Researcher: How does a nanobody hold a site where tryptophan and leucine, which favor burial, lie among charged side chains, which favor water? The target is a DUF2536 family protein from Bacillales.

Target sequence: MDFILDKIETKIEFFEAWDLAALERLIDEAVNRNKALMLDVHSIGHQSVFHPLRGGMLYTAAVHFKLKSV

Starting nanobody: QVQLQESGGGLVQAGGSLRLSCTASGRTFSAYSMGWFRQAPGKDREFVAAIDYSDGSTDNAGSVKGRFTISRDNAKNTVYLQMNSLKPEDTAVYYCAALPGYKSRDELMYLYWGQGTQVTVSS

Modeller: It has to combine nonpolar packing with polar partners, here across helix, strand and loops. Every structure and outcome we discuss is computed, with no measured affinity behind it. Numbering is sequential along each chain, not by an antibody scheme. Each variant is made from the incumbent, the best design so far, and compared with it.

Researcher: What is the expected outcome of A31Y with L111I?

Modeller: Likely impaired binding. The binder's Ala31, in CDR1, rests on target Leu26, while its Leu111, in CDR3, lies against target Glu16 and Trp18. The variant has no reliable placement, so its contacts are unknown. Tyrosine may crowd the helix, but either change could be responsible.

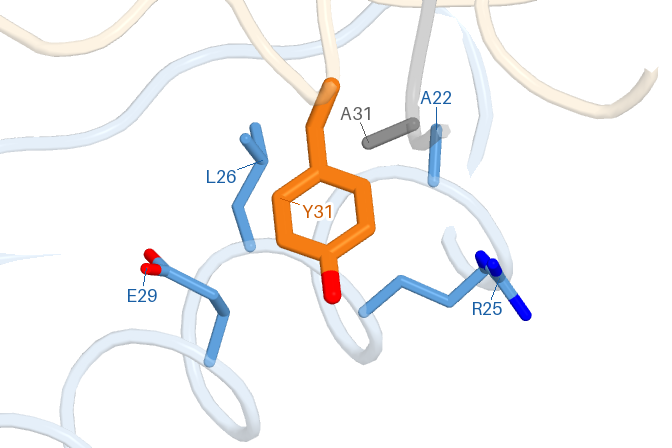
A31Y beside target Ala22, Arg25, Leu26 and Glu29, with the old side chain gray, the new one orange and target residues blue. Only one of the repeated predictions is pictured each time, with dashes for its possible hydrogen bonds; the text counts only contacts that most of the models share.

Researcher: Would Y53H with Y112N hurt how the binder sticks?

Modeller: Yes, it's predicted to hurt. The binder's Tyr53, in CDR2, hydrogen-bonds to target Asp19 and the Ala22 backbone, and nestles against Ala22 and Arg25. Binder Tyr112, in CDR3, hydrogen-bonds to target Glu16. Shorter replacements may not reach these partners, though the new arrangement is uncertain.

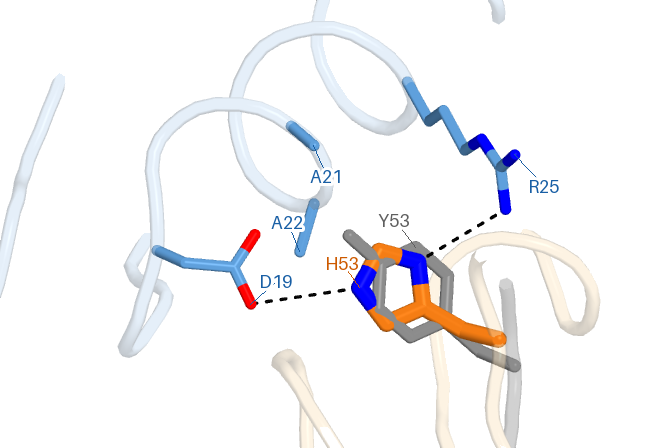
Y53H with target Asp19, Ala21, Ala22 and Arg25.

Researcher: Is G101I with L108F a stronger binder or a weaker one?

Modeller: A weaker one, by prediction. In CDR3, Gly101 grazes target Asp19 and Ala22, and binder Leu108 skims target Leu53 and Arg54. Those faint contacts explain little, and no dependable complex emerges. Added bulk or lost glycine flexibility might disturb the loop.

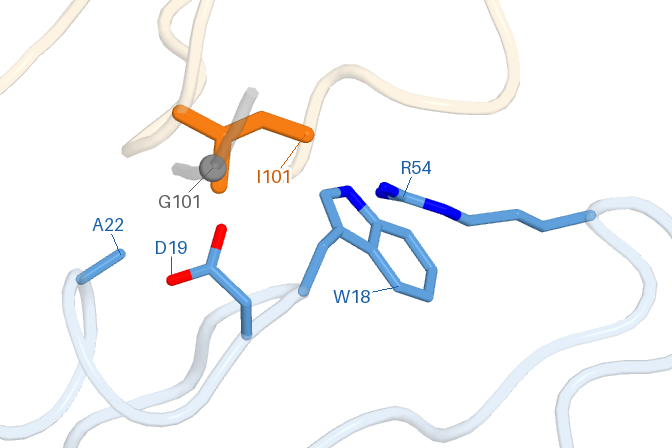
G101I with target Trp18, Asp19, Ala22 and Arg54.

Researcher: Would Y53D with M109I hurt the binder's grip?

Modeller: Yes, it is expected to weaken it. The binder's Met109, in CDR3, lies against target Trp18 and hydrogen-bonds to it through its own backbone. With the docking unresolved, I can only infer that branched isoleucine fits differently, or that aspartate sacrifices ring packing and repels target Asp19.

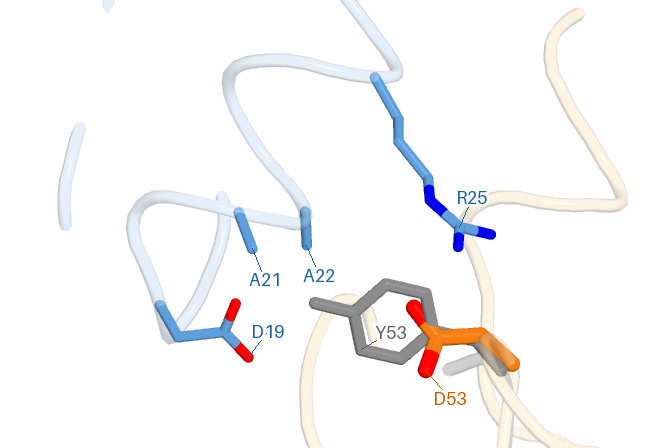
Y53D overlaid on the incumbent's pose, with target Asp19, Ala21, Ala22 and Arg25.

Researcher: True or false: Y53E binds less tightly than the incumbent.

Modeller: True, as modelled. This isolates binder position 53, and the complex becomes uncertain. Glutamate could in principle pair with target Arg25, but apparently cannot replace tyrosine's broad ring and hydrogen-donating hydroxyl.

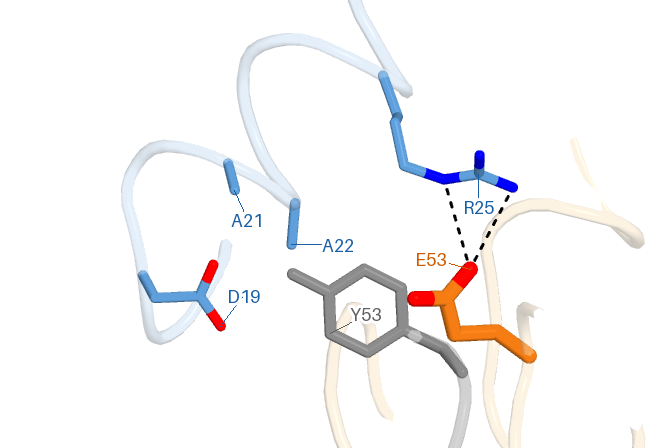
Y53E with target Asp19, Ala21, Ala22 and Arg25.

Researcher: What should we expect from Y53P with L111V?

Modeller: Binding is likely impaired. No clear binding mode emerges. Proline removes the hydroxyl that meets target Asp19 and constrains CDR2, while valine shortens the side chain against target Glu16 and Trp18. Either could matter.

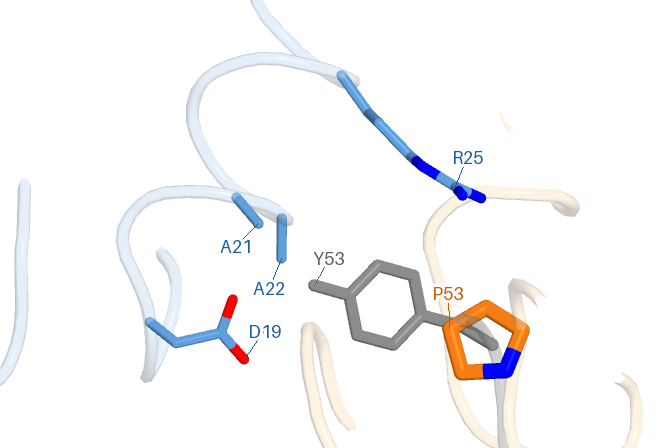
Y53P overlaid on the incumbent's pose, with target Asp19, Ala21, Ala22 and Arg25.

Researcher: Would Y32R with Y112F hurt binding?

Modeller: Yes, that is the prediction. The binder's Tyr32, in CDR1, leans on target Leu26, a nonpolar surface that may suit arginine poorly. Phenylalanine lacks the hydroxyl for bonding to target Glu16. The variant's position is unsettled, and the two effects cannot be separated.

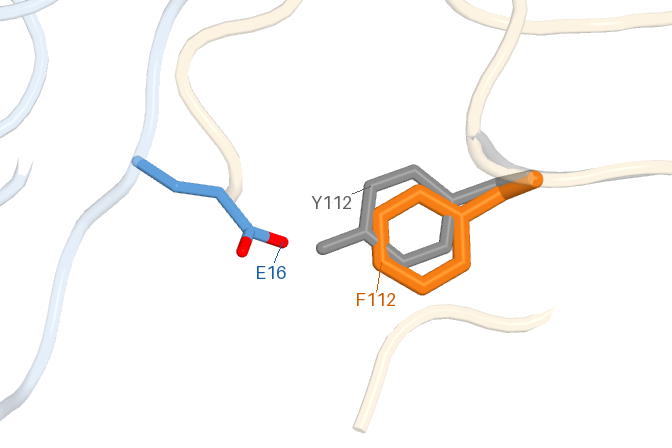
Y112F overlaid on the incumbent's pose, with target Glu16.

Researcher: Which describes Y32H, stronger or weaker?

Modeller: Neither; predicted binding is about equal. The smaller histidine only brushes target Leu26, suggesting that tyrosine's fuller contact is dispensable. The starting design remains the incumbent.

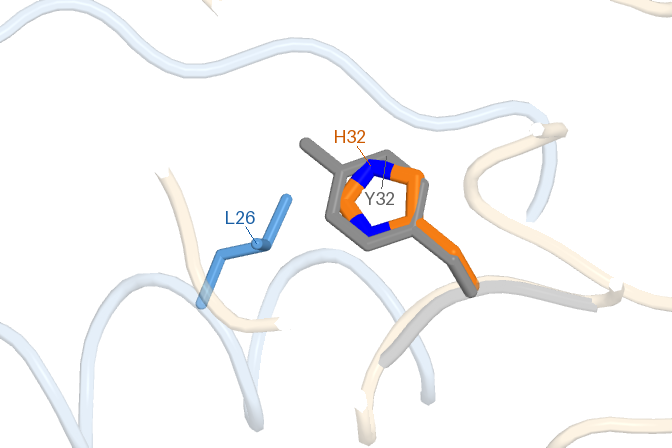
Y32H with target Leu26.

Researcher: Would P100D with L108I loosen the grip?

Modeller: Yes, the computed grip weakens. The binder's Pro100, in CDR3, fits against target Glu16, Ala17 and Trp18, sharing a main-chain hydrogen bond with Trp18. Aspartate may relax that geometry and repel Glu16. However, the new contacts are unresolved, and isoleucine near the target's loop may contribute.

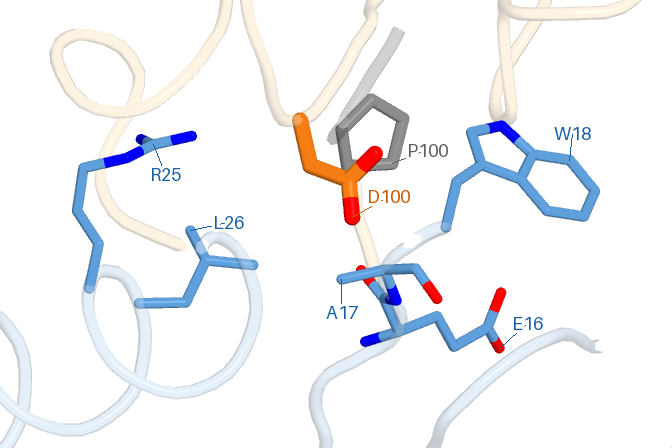
P100D with target Glu16, Ala17, Trp18, Arg25 and Leu26.

Researcher: True or false: A31T with M109R binds less tightly.

Modeller: True, by prediction. Threonine adds a polar branch where alanine meets target Leu26, and arginine adds charge where methionine meets target Trp18. There is no trustworthy complex, and this pair alone cannot assign blame.

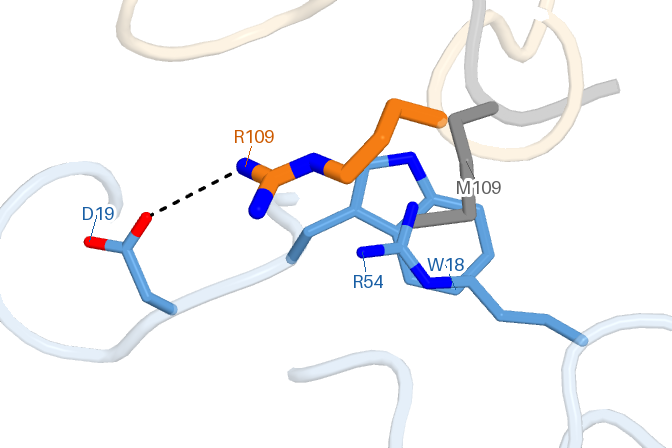
M109R with target Trp18, Asp19 and Arg54.

Researcher: What is the expected result of L99I?

Modeller: Likely comparable binding. The binder's Leu99, in CDR3, sits against target Trp18, and so does isoleucine. The ring seems to accept either shape, and the change is not kept.

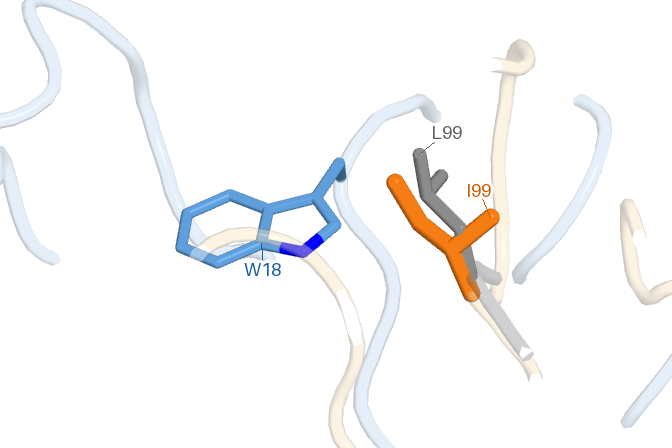
L99I with target Trp18.

Researcher: Would T28K with Y53N hurt how it sticks?

Modeller: Yes, it's predicted to. The binder's Thr28, in CDR1, touches target Glu29, so lysine could offer a salt bridge, but the docking is too uncertain to show one. Asparagine gives up the ring against target Ala22 and Arg25, a plausible cost given the other replacements there.

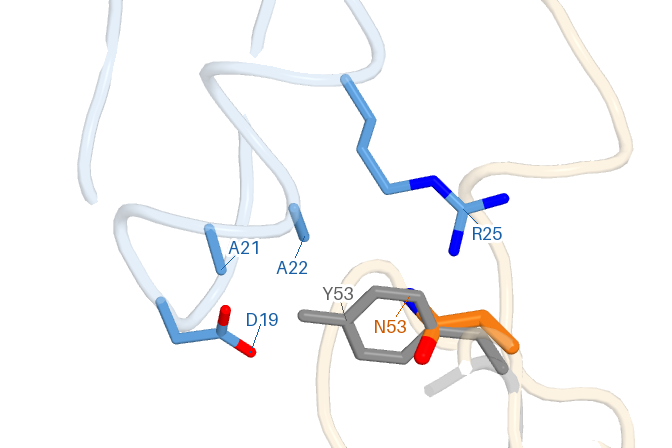
Y53N with target Asp19, Ala21, Ala22 and Arg25.

Researcher: Is A31T alone stronger or weaker?

Modeller: Weaker, as modelled. The binder loses its well-defined placement, suggesting that the space against target Leu26 suits a methyl group and little more. This change could therefore account for the earlier result with M109R.

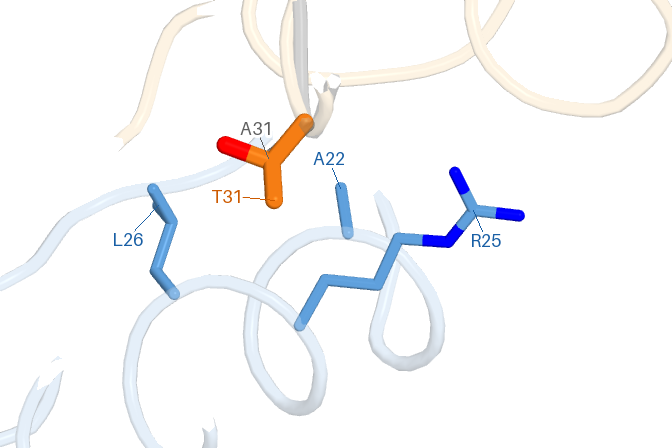
A31T overlaid on the incumbent's pose, with target Ala22, Arg25 and Leu26.

Researcher: Would S54Q with M109R hurt the grip?

Modeller: No, it is predicted to improve it, and both changes enter the incumbent. The binder's Arg109 retains methionine's packing and backbone hydrogen bond with target Trp18, and adds a hydrogen bond to the target's Gly55 backbone. Its long stem can cover a ring while its tip donates to a carbonyl.

In CDR2, Ser54 only skirts target Arg25, and glutamine lightly touches both Arg25 and Ala21. The neighboring binder Tyr53 gains packing against target Asp19. Arginine offers the clearer explanation, but neither change is isolated.

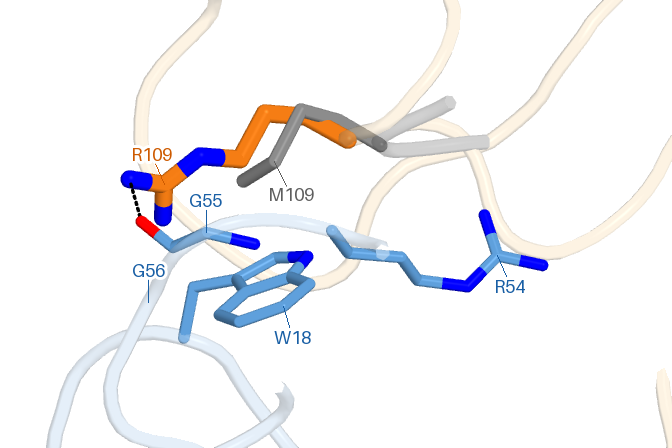
M109R with target Trp18, Arg54, Gly55 and Gly56.

Researcher: True or false: A31M with L111R binds less tightly than this incumbent.

Modeller: True, far less tightly in the prediction. Methionine may overfill alanine's space at target Leu26. The binder's Leu111 now contacts target Arg54 as well as Glu16 and Trp18, so arginine could spoil packing or meet a like charge. No settled structure distinguishes these possibilities.

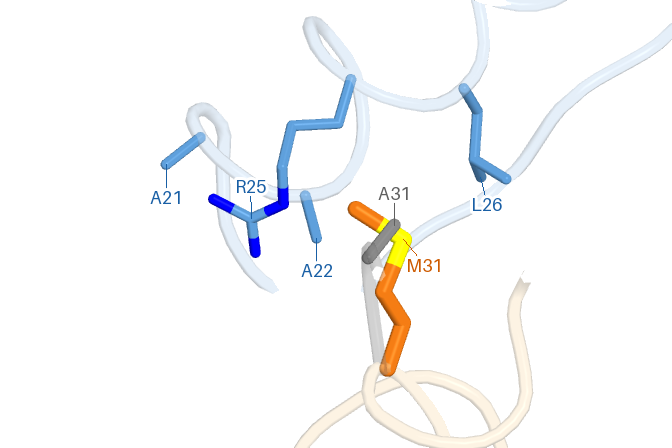
A31M with target Ala21, Ala22, Arg25 and Leu26.

Researcher: What is expected of T28R with L111Y?

Modeller: Likely much impaired binding. Arginine replaces a compact contact with target Glu29, and tyrosine puts a large ring where leucine fits among target Glu16, Trp18 and Arg54. Crowding at either place is plausible, but the variant cannot be placed reliably.

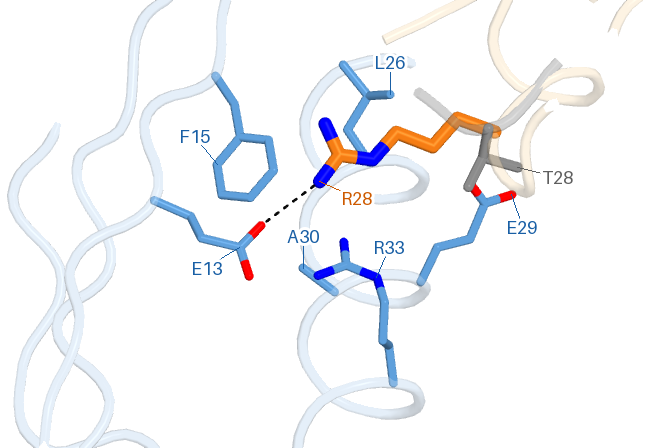
T28R with target Glu13, Phe15, Leu26, Glu29, Ala30 and Arg33.

Researcher: Would L99T hurt binding?

Modeller: No, it is predicted to help, and it is carried forward. The binder's Thr99 keeps leucine's contact with target Trp18 and adds a hydrogen bond to it. Since isoleucine makes little difference in the earlier design, the hydroxyl or the smaller size probably matters.

Elsewhere, binder Tyr102 gains packing on target Trp18, and binder Arg109 bonds to the target's Arg54 backbone. In exchange, binder Tyr53 loses its backbone hydrogen bond to target Arg25, and binder Pro100 its packing on Trp18.

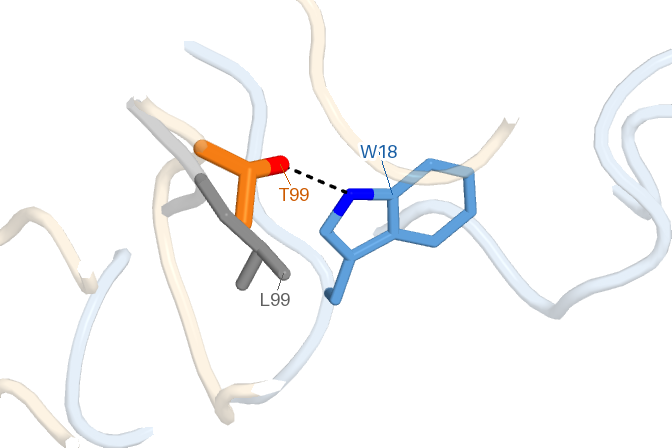
L99T with target Trp18.

Researcher: On this incumbent, is A31T stronger or weaker?

Modeller: Far weaker, by prediction. Again the binding mode becomes unclear. The gains elsewhere apparently do not make room for threonine where alanine meets target Leu26.

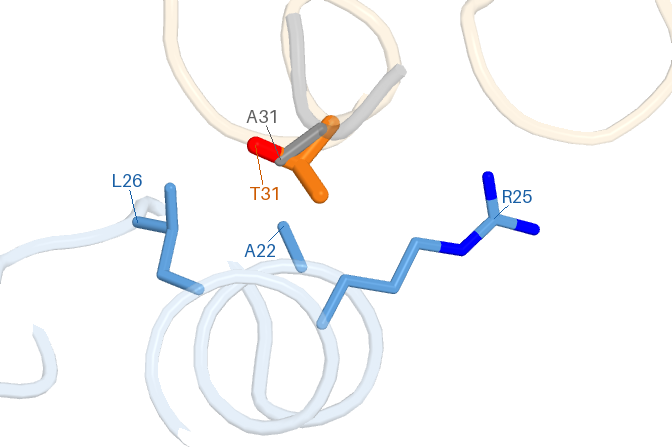
A31T overlaid on the incumbent's pose, with target Ala22, Arg25 and Leu26.

Researcher: Would R27L with Y112K hurt the grip?

Modeller: No, the modelled grip improves, and both changes are kept. The binder's Arg27, in CDR1, starts out salt-bridged to target Glu13 and near the like-charged Arg33, but in the incumbent it bonds to the target's Phe14 backbone and rests on Phe15. Binder Tyr112 by now hardly reaches target Glu16.

Neither replacement makes a lasting target contact. Binder Thr28 gains packing on target Leu26, while binder Tyr32 loses it. These contacts do not explain the improvement, and neither change can take sole credit.

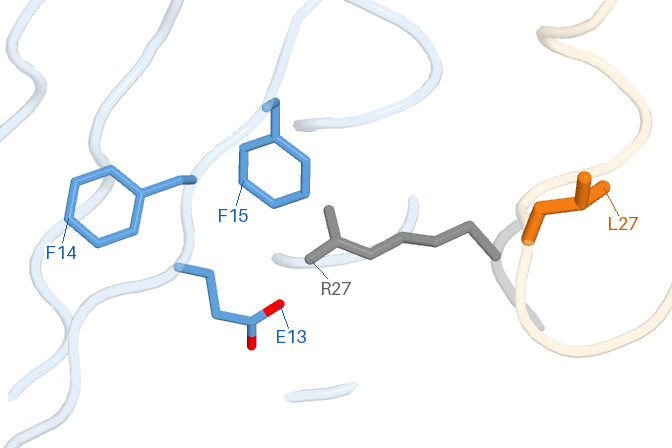
R27L with target Glu13, Phe14 and Phe15.

Researcher: Which design is best overall?

Modeller: The one carrying R27L, S54Q, L99T, M109R and Y112K. It is predicted to be far better than the start, with a confidently modelled interface.

Final sequence: QVQLQESGGGLVQAGGSLRLSCTASGLTFSAYSMGWFRQAPGKDREFVAAIDYQDGSTDNAGSVKGRFTISRDNAKNTVYLQMNSLKPEDTAVYYCAATPGYKSRDELRYLKWGQGTQVTVSS

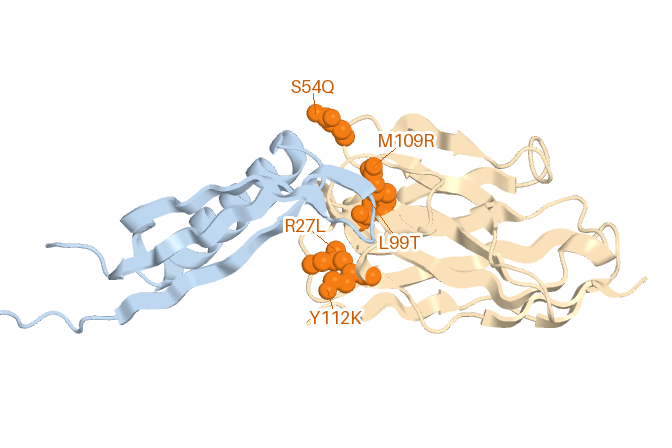
The final complex, with the target pale blue, the binder pale orange and side chains that differ from the start as orange spheres.

Researcher: What does this target want from a binder?

Modeller: Along the target's helix, the predictions favor a small alanine at binder position 31 against target Leu26, and tyrosine at binder position 53, whose ring packs along the helix while its hydroxyl reaches target Asp19. Binder Thr28 adds packing, and the backbone of binder Ser30 bonds to target Arg25.

Around target Trp18, they favor packing combined with hydrogen bonds. The binder supplies a small hydroxyl-bearing Thr99, a rigid Pro100, an aromatic Tyr102 and a long Arg109 that reaches the backbone of target Arg54 and Gly55, with nonpolar binder Leu111 alongside. Binder positions 27 and 112 need no steady contact in the final design, and position 32 tolerates histidine in the starting one.

The predictions argue against enlarging binder Ala31 or replacing binder Tyr53. They also suggest leaving the binder's Pro100, Gly101 and Leu111 alone, although that evidence comes only from paired changes.